Designing a minibinder against a Streptomyces S41 family peptidase

A phenylalanine near the C-terminus is the landmark of this site on the target, a Streptomyces S41 family peptidase: three side chains of the starting 68-residue minibinder gather around it. Every structure and binding effect described here is computed, not measured.

The target sequence is: MPWPSPRPEPGGGGSDALGIQIAERLTGRPYTAYTKRARNNPGDPASCTAGQPIRVGPAPGVPRYTGPVAVLTGPLTISAGETFTQSLTGRHPAPLRIGENTQGVFSDTMDRSLPNGWTFTLPNEKYLNAAGSSYDGAGIPPRHAEPVYAKDDVKHLRDPALNRALREFRSR

The starting binder is: SIEKIFKKRSESGISVYLRTKNAYVVYVFGNNAAIIFMPKDGDDDDVDIDDDDDDESLLKKLDELIAQ

Here is the predicted structure of the unmutated complex.
Amino acid sequence: MPWPSPRPEPGGGGSDALGIQIAERLTGRPYTAYTKRARNNPGDPASCTAGQPIRVGPAPGVPRYTGPVAVLTGPLTISAGETFTQSLTGRHPAPLRIGENTQGVFSDTMDRSLPNGWTFTLPNEKYLNAAGSSYDGAGIPPRHAEPVYAKDDVKHLRDPALNRALREFRSR
Amino acid sequence: SIEKIFKKRSESGISVYLRTKNAYVVYVFGNNAAIIFMPKDGDDDDVDIDDDDDDESLLKKLDELIAQ
């Protein structure tokens, strides 16, 4: 049964490829970023495919950047922004995630109906970290916490996360 | 300027910062993906924002900036 999917924009599931292409330019050596598991039984929400490791290695034939990387994240970081953020986990040197947790909405969802007529939604895929856990719901936490778009900061055009990134770059 | 960068960041949801020799290169995602060129010691007026429509163009620009 086909289900409605979210908007087909670069931030959706189709742009996971762009995130990997970017990550391939940012590493001097291969690593495993995350493992994908897809739900494979609509009648059993716990049933998933075997994990598919997503490996990132240096892209051949293009320049590569192996210096410091900062990734500024927050509650507006969703879907493909989250898979891209996760695609950098395992990079050496590690990315400096700065800001607040991402939204925790990695994939499209499917609507389900209960026998009583109620509906609910489930993610179509899981994106597992090295520990075998998912960041769905809680989001990917920053390494360095900074307020993101706090009301006073927006009012006065302050960007604490960006300022933190620049400070970290100077020290490295 | 910081105002230009702030407004572009607020439209995206993720920003990625690279430190090159002469500049900080910012790559943002979203419907309005962009590359922001921030000179390290330059005037704030030297900030450049390049809005591209497709993934291939953005990757080519990223490749050019990394190669500098």

The binder's first strand pairs with the target's backbone at Ala70 and Leu72, and binder Tyr17, Arg19 and Tyr24 meet the landmark, Phe169. The binder's first helix lies against target Tyr149, Val154 and Leu157, while its second covers target Leu18, Arg25 and Pro63. Each design is made from, and compared with, the best so far, which I call the reference.

With R19P and N31E, predicted affinity turns out essentially unchanged. Binder Arg19 hydrogen bonds to target Tyr65 and the backbone of Phe169 and Arg172. Proline gives up those bonds but still rests against Pro68 and Phe169, which suggests the bonds are dispensable. Binder position 31 has no lasting contact either way. The starting binder remains the reference.

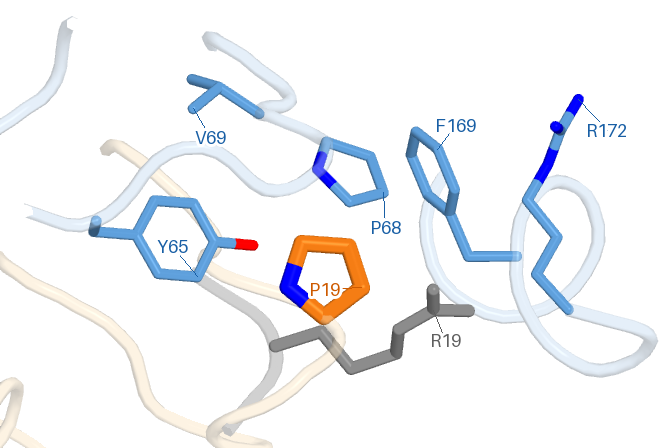
R19P beside target Tyr65, Pro68, Phe169 and Arg172, with the old side chain gray, the new one orange and the target's residues blue. Here and below, any dashes link polar atoms that lie close in one sampled model; the description keeps to bonds found in a majority of the models.

The S10M and Y24K variant is predicted to bind about as strongly as the reference. Binder Met10 loses serine's backbone hydrogen bond to target Tyr149 but reaches Val154. Lys24 abandons the tyrosine's packing against target Leu166 and Phe169. A gain may offset a loss, or neither may matter much, and the pair is not kept.

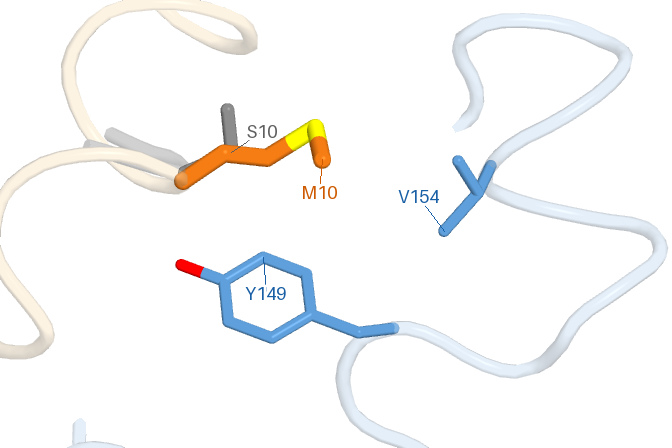
S10M with target Tyr149 and Val154.

For R19M with Y24H, the result is a binder modelled as on par with the reference. Met19 keeps the backbone bond to target Tyr65 and the contact with Phe169, while the smaller His24 only grazes target Leu166. Again, neither arginine at binder position 19 nor tyrosine at 24 looks essential.

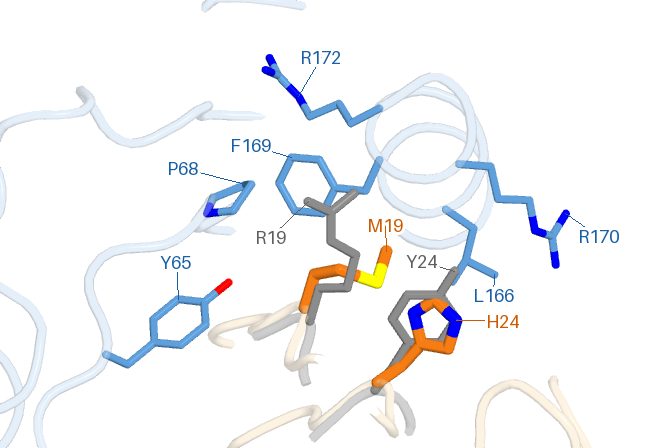
R19M and Y24H among target Tyr65, Pro68, Leu166, Phe169 and Arg172.

Evaluating L18S with L62N shows that the pair hurts predicted binding. Binder Leu18 sits against target Leu26, Tyr65 and Val69, a hydrophobic patch that the small, polar serine no longer engages. The binder shifts, and its Gly13 and Ile14 lose contacts with target Thr77. Binder position 62 makes only glancing contact before and after, so I suspect L18S, though it is not isolated. Both edits are dropped.

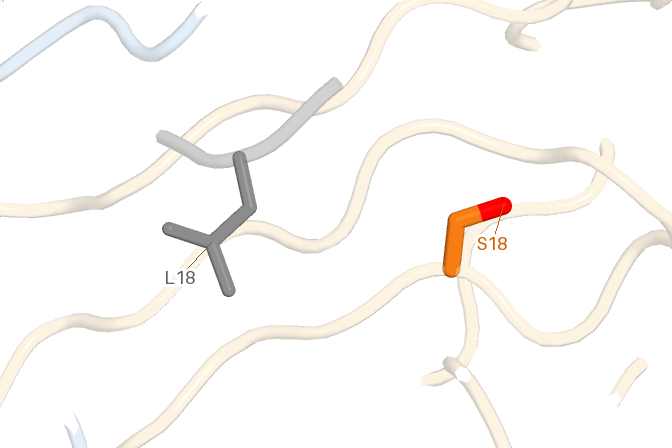
L18S, with the old binder laid onto the new pose and no target residue near enough to draw.

Modelled affinity after F6P and D55P comes out about the same. Binder Phe6 lies across target Tyr149, Val154, Leu157 and Asp159, and proline loses all of that, while Pro55 still meets target Leu18. The contacts don't explain the tie. The binder also docks differently, so this says little about whether the original arrangement can spare Phe6.

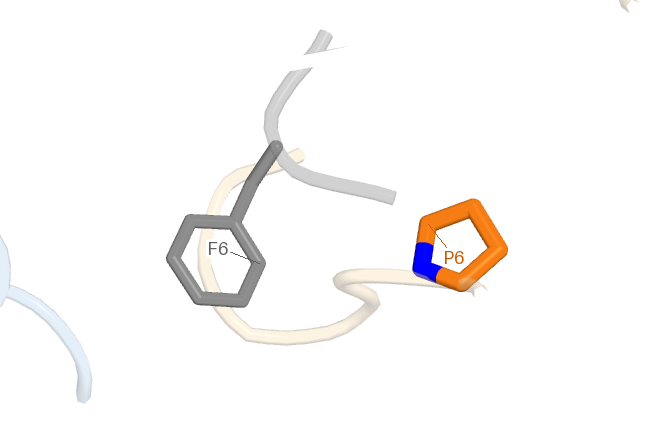
F6P, with the old binder superimposed on the new pose and no target residue within drawing range.

The S12W and L18I variant is expected to match the reference in binding. Binder Ser12 only brushes target Leu76, and tryptophan finds no stable partner. Ile18 keeps target Tyr65 but loses Leu26 and Val69. Set beside the serine design, this suggests that a hydrophobic side chain at binder position 18 can suffice even with a partial fit.

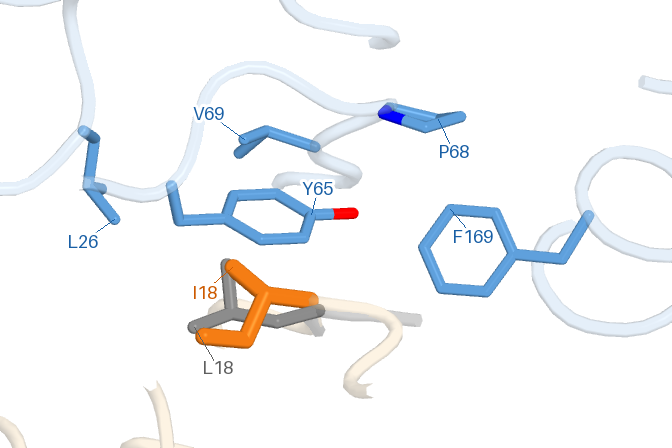
L18I with target Leu26, Tyr65, Pro68, Val69 and Phe169.

F29L with D63L gives a binder predicted to be far looser than the reference, and it is discarded. In the reference, binder Phe29 contacts target Leu18, Ile22 and Phe84, and binder Asp63 forms a salt bridge with target Arg25. Leucine offers less surface at the first position and no charge at the second. Either could be responsible, but the variant cannot be placed reliably on the target, so its new contacts are unknown.

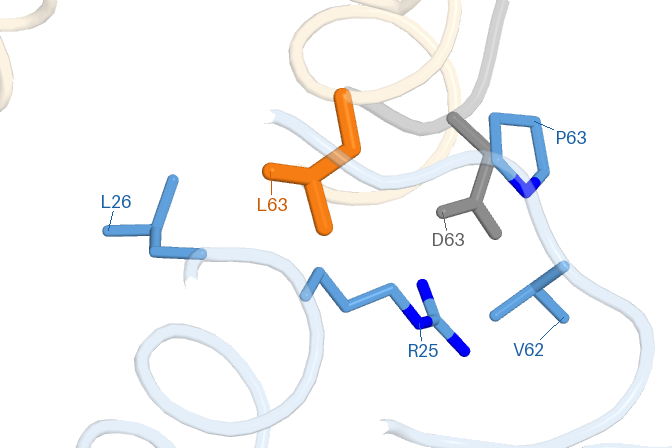
D63L with target Arg25, Leu26, Val62 and Pro63.

E3N and N31A together neither help nor hurt computed binding. Binder Asn3 leans on target Leu157 just as glutamate does, so that contact seems not to need a charge. Ala31 picks up a backbone hydrogen bond with target Gly12, without evident benefit.

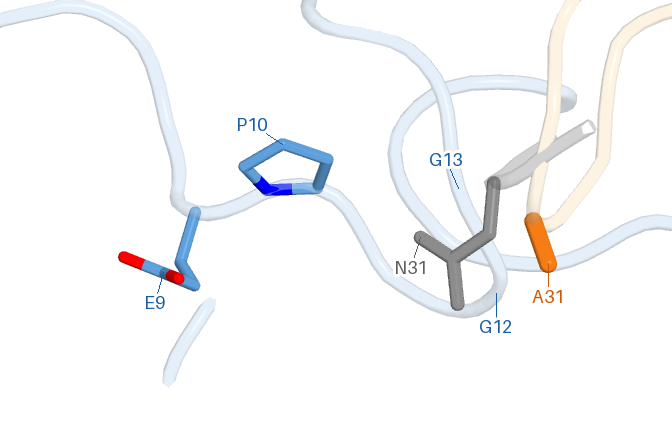
N31A near target Glu9, Pro10, Gly12 and Gly13.

Following I5V and A67V, predicted affinity stays about level. Binder position 5 only skims target Leu162 with either side chain, and Val67 sits against target Pro63 as alanine does. These conservative edits at the rim bring no new partners into reach.

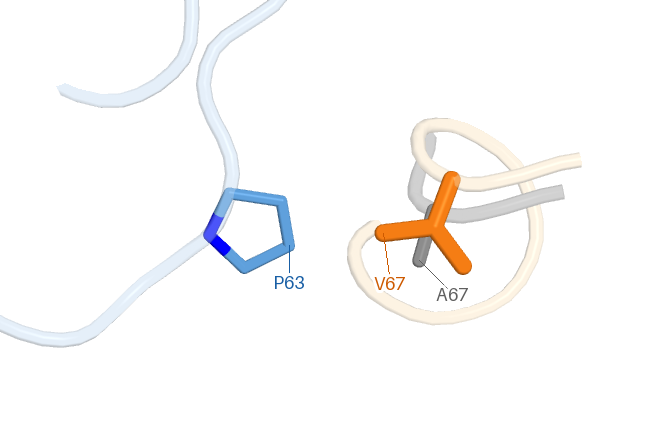
A67V beside target Pro63.

The I2K and M38L variant is expected to bind about as well as the reference. Binder position 2 trades a faint touch on target Leu157 for one on Asn163. Leu38 takes over methionine's contact with target Leu166, one hydrophobic side chain apparently serving as well as the other.

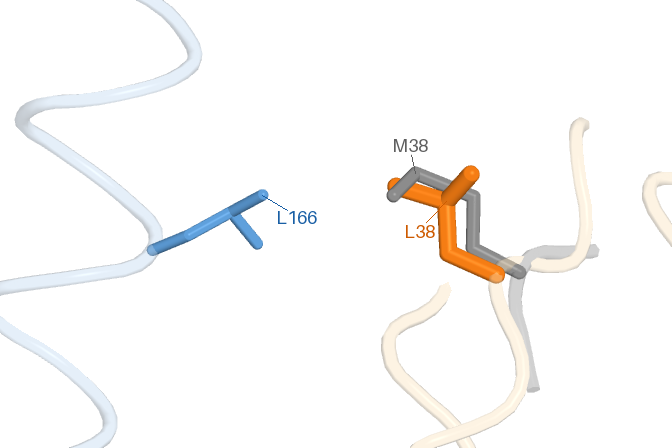
M38L beside target Leu166.

F6E with L59I gives a binder computed to be about as tight as the reference. Charged Glu6 makes none of the aromatic ring's contacts around target Tyr149, and Ile59 keeps target Leu18 and Gln21 but loses Arg25. As in the F6P design, the binder adopts a different pose, hinting that Phe6 helps decide where it sits.

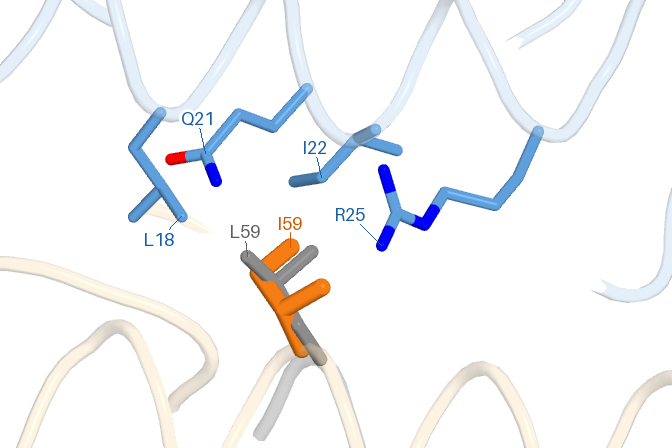
L59I with target Leu18, Gln21, Ile22 and Arg25.

When I14L and D63W are evaluated, they hurt predicted binding badly, and no dependable pose emerges. In the reference, binder Ile14 fits among target Val71, Thr77, Gly81 and Phe84, where leucine's different branching may fit poorly. Tryptophan replaces the salt bridge to target Arg25 with uncharged bulk. Both designs that remove binder Asp63 fare very poorly, which implicates it, but each also alters a well-packed hydrophobic residue.

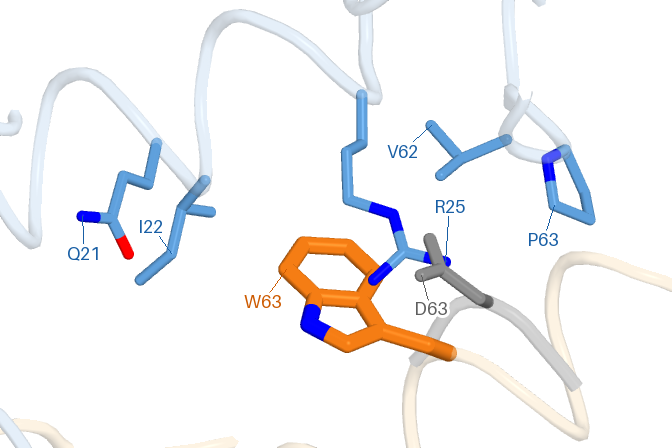
D63W with target Gln21, Ile22, Arg25, Val62 and Pro63.

Computed affinity with G13S and G30R turns out much the same. Binder Ser13 loses glycine's backbone hydrogen bonds to target Thr77, and Arg30, like the glycine it replaces, has no steady partner. The bonds at this end of the strand appear expendable. No edit has been carried forward so far.

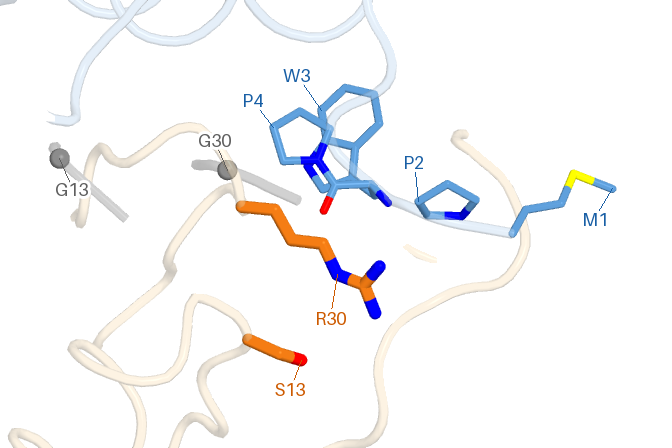
G13S and G30R with target Met1, Pro2, Trp3 and Pro4, the old binder laid onto the new pose.

The S10G and R19D variant is predicted to bind more strongly, and it becomes the reference. Gly10 gives up serine's packing on target Tyr149 but keeps the backbone hydrogen bond, and binder Phe6 gains a backbone bond to that tyrosine as Arg9 loses one. Asp19 retains target Tyr65 and Phe169 while losing arginine's other contacts. A negative charge plausibly suits the neighborhood of target Arg172, which would fit the ties seen with uncharged proline and methionine. Still, neither edit can be credited alone.

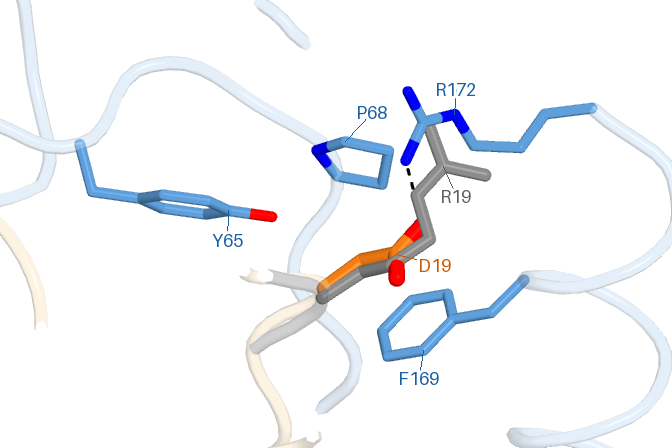
R19D with target Tyr65, Pro68, Phe169 and Arg172.

Adding Y17L and G30P yields a binder predicted to be far tighter than that reference, and both edits are carried forward. Leu17 keeps tyrosine's backbone pairing with target Ala70 and the same neighbors, Leu72, Leu162 and Phe169. Pro30 lightly touches target Ser15 and Ala80, where glycine has no steady contact. Elsewhere, binder Ile14 regains target Phe84 and binder Ser15 settles against target Leu72, while a few other contacts lapse. These small changes hardly explain so large a gain. Leucine may fit the hydrophobic pocket more comfortably, proline may stiffen its loop, or both.

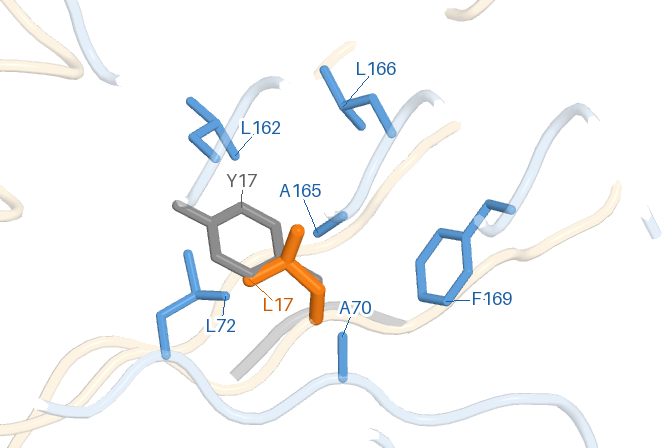
Y17L among target Ala70, Leu72, Leu162, Ala165, Leu166 and Phe169.

On this new reference, S15D with L58F hurts modelled binding severely and is not kept. Binder Asp15 preserves both the backbone bond and the packing with target Leu72, and Phe58 reaches target Ile22, which leucine does not. The contacts therefore don't account for the drop. There may be a cost to burying a carboxylate against a leucine, or the added ring may crowd the binder's second helix.

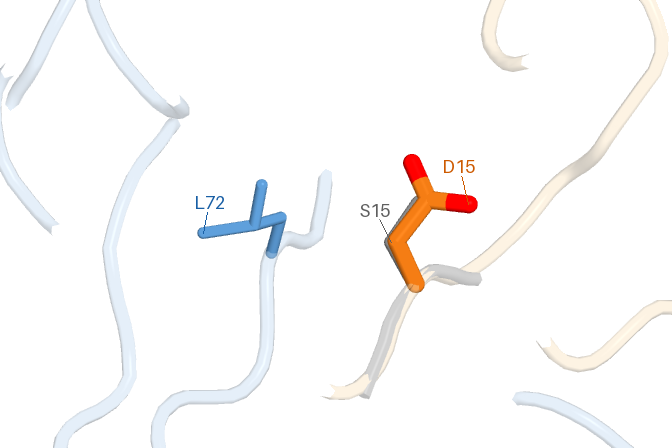
S15D beside target Leu72.

Predicted affinity following N31E and K40L turns out far lower, so the reference stands. Neither binder loop position holds a target contact before or after, leaving no direct explanation. N31E was tolerated earlier alongside R19P, so the cause may be K40L, or glutamate behaving differently now that it follows Pro30.

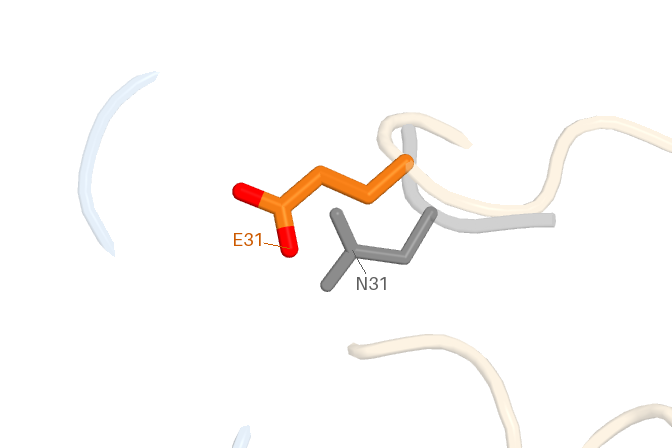
N31E, with no target residue close enough to draw.

The best design overall carries S10G, Y17L, R19D and G30P. It is predicted to bind far better than the starting binder, with a confidently modelled interface.

Its sequence is: SIEKIFKKRGESGISVLLDTKNAYVVYVFPNNAAIIFMPKDGDDDDVDIDDDDDDESLLKKLDELIAQ

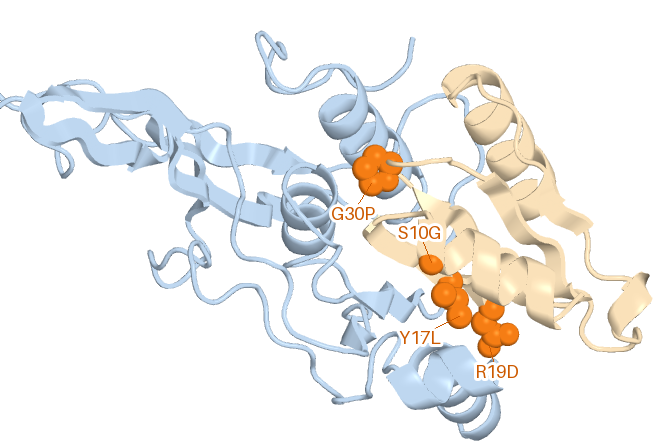
The whole final complex, with the target pale blue, the binder pale orange and the side chains that differ from the start as orange spheres.

What the predictions favor is a binder strand paired with target Ala70 and Leu72 and lined with hydrophobic side chains. Binder Ile14 meets target Val71 and Phe84, Leu17 lies among target Leu72, Leu162 and Phe169, and leucine or isoleucine at 18 covers target Tyr65. The gains come in pairs: Leu17 with loop Pro30, and Gly10 with Asp19, which forms a salt bridge to target Arg172 in the final model.

Around that strand, the favored design keeps binder Phe6 against target Tyr149, Phe29 against target Ile22 and Phe84, and acidic Asp63 paired with target Arg25. Binder positions 2, 3, 5, 12, 24, 38 and 67 accept the replacements tried with little predicted effect.

Because every edit came with a partner, the warnings are tentative. The predictions argue against a small polar residue at binder position 18, a charge at 15 together with extra bulk at 58, and removing Asp63 while reshaping Ile14 or Phe29. They also disfavor Glu31 with Leu40, so loops that make no contact with the target should not be assumed free to change.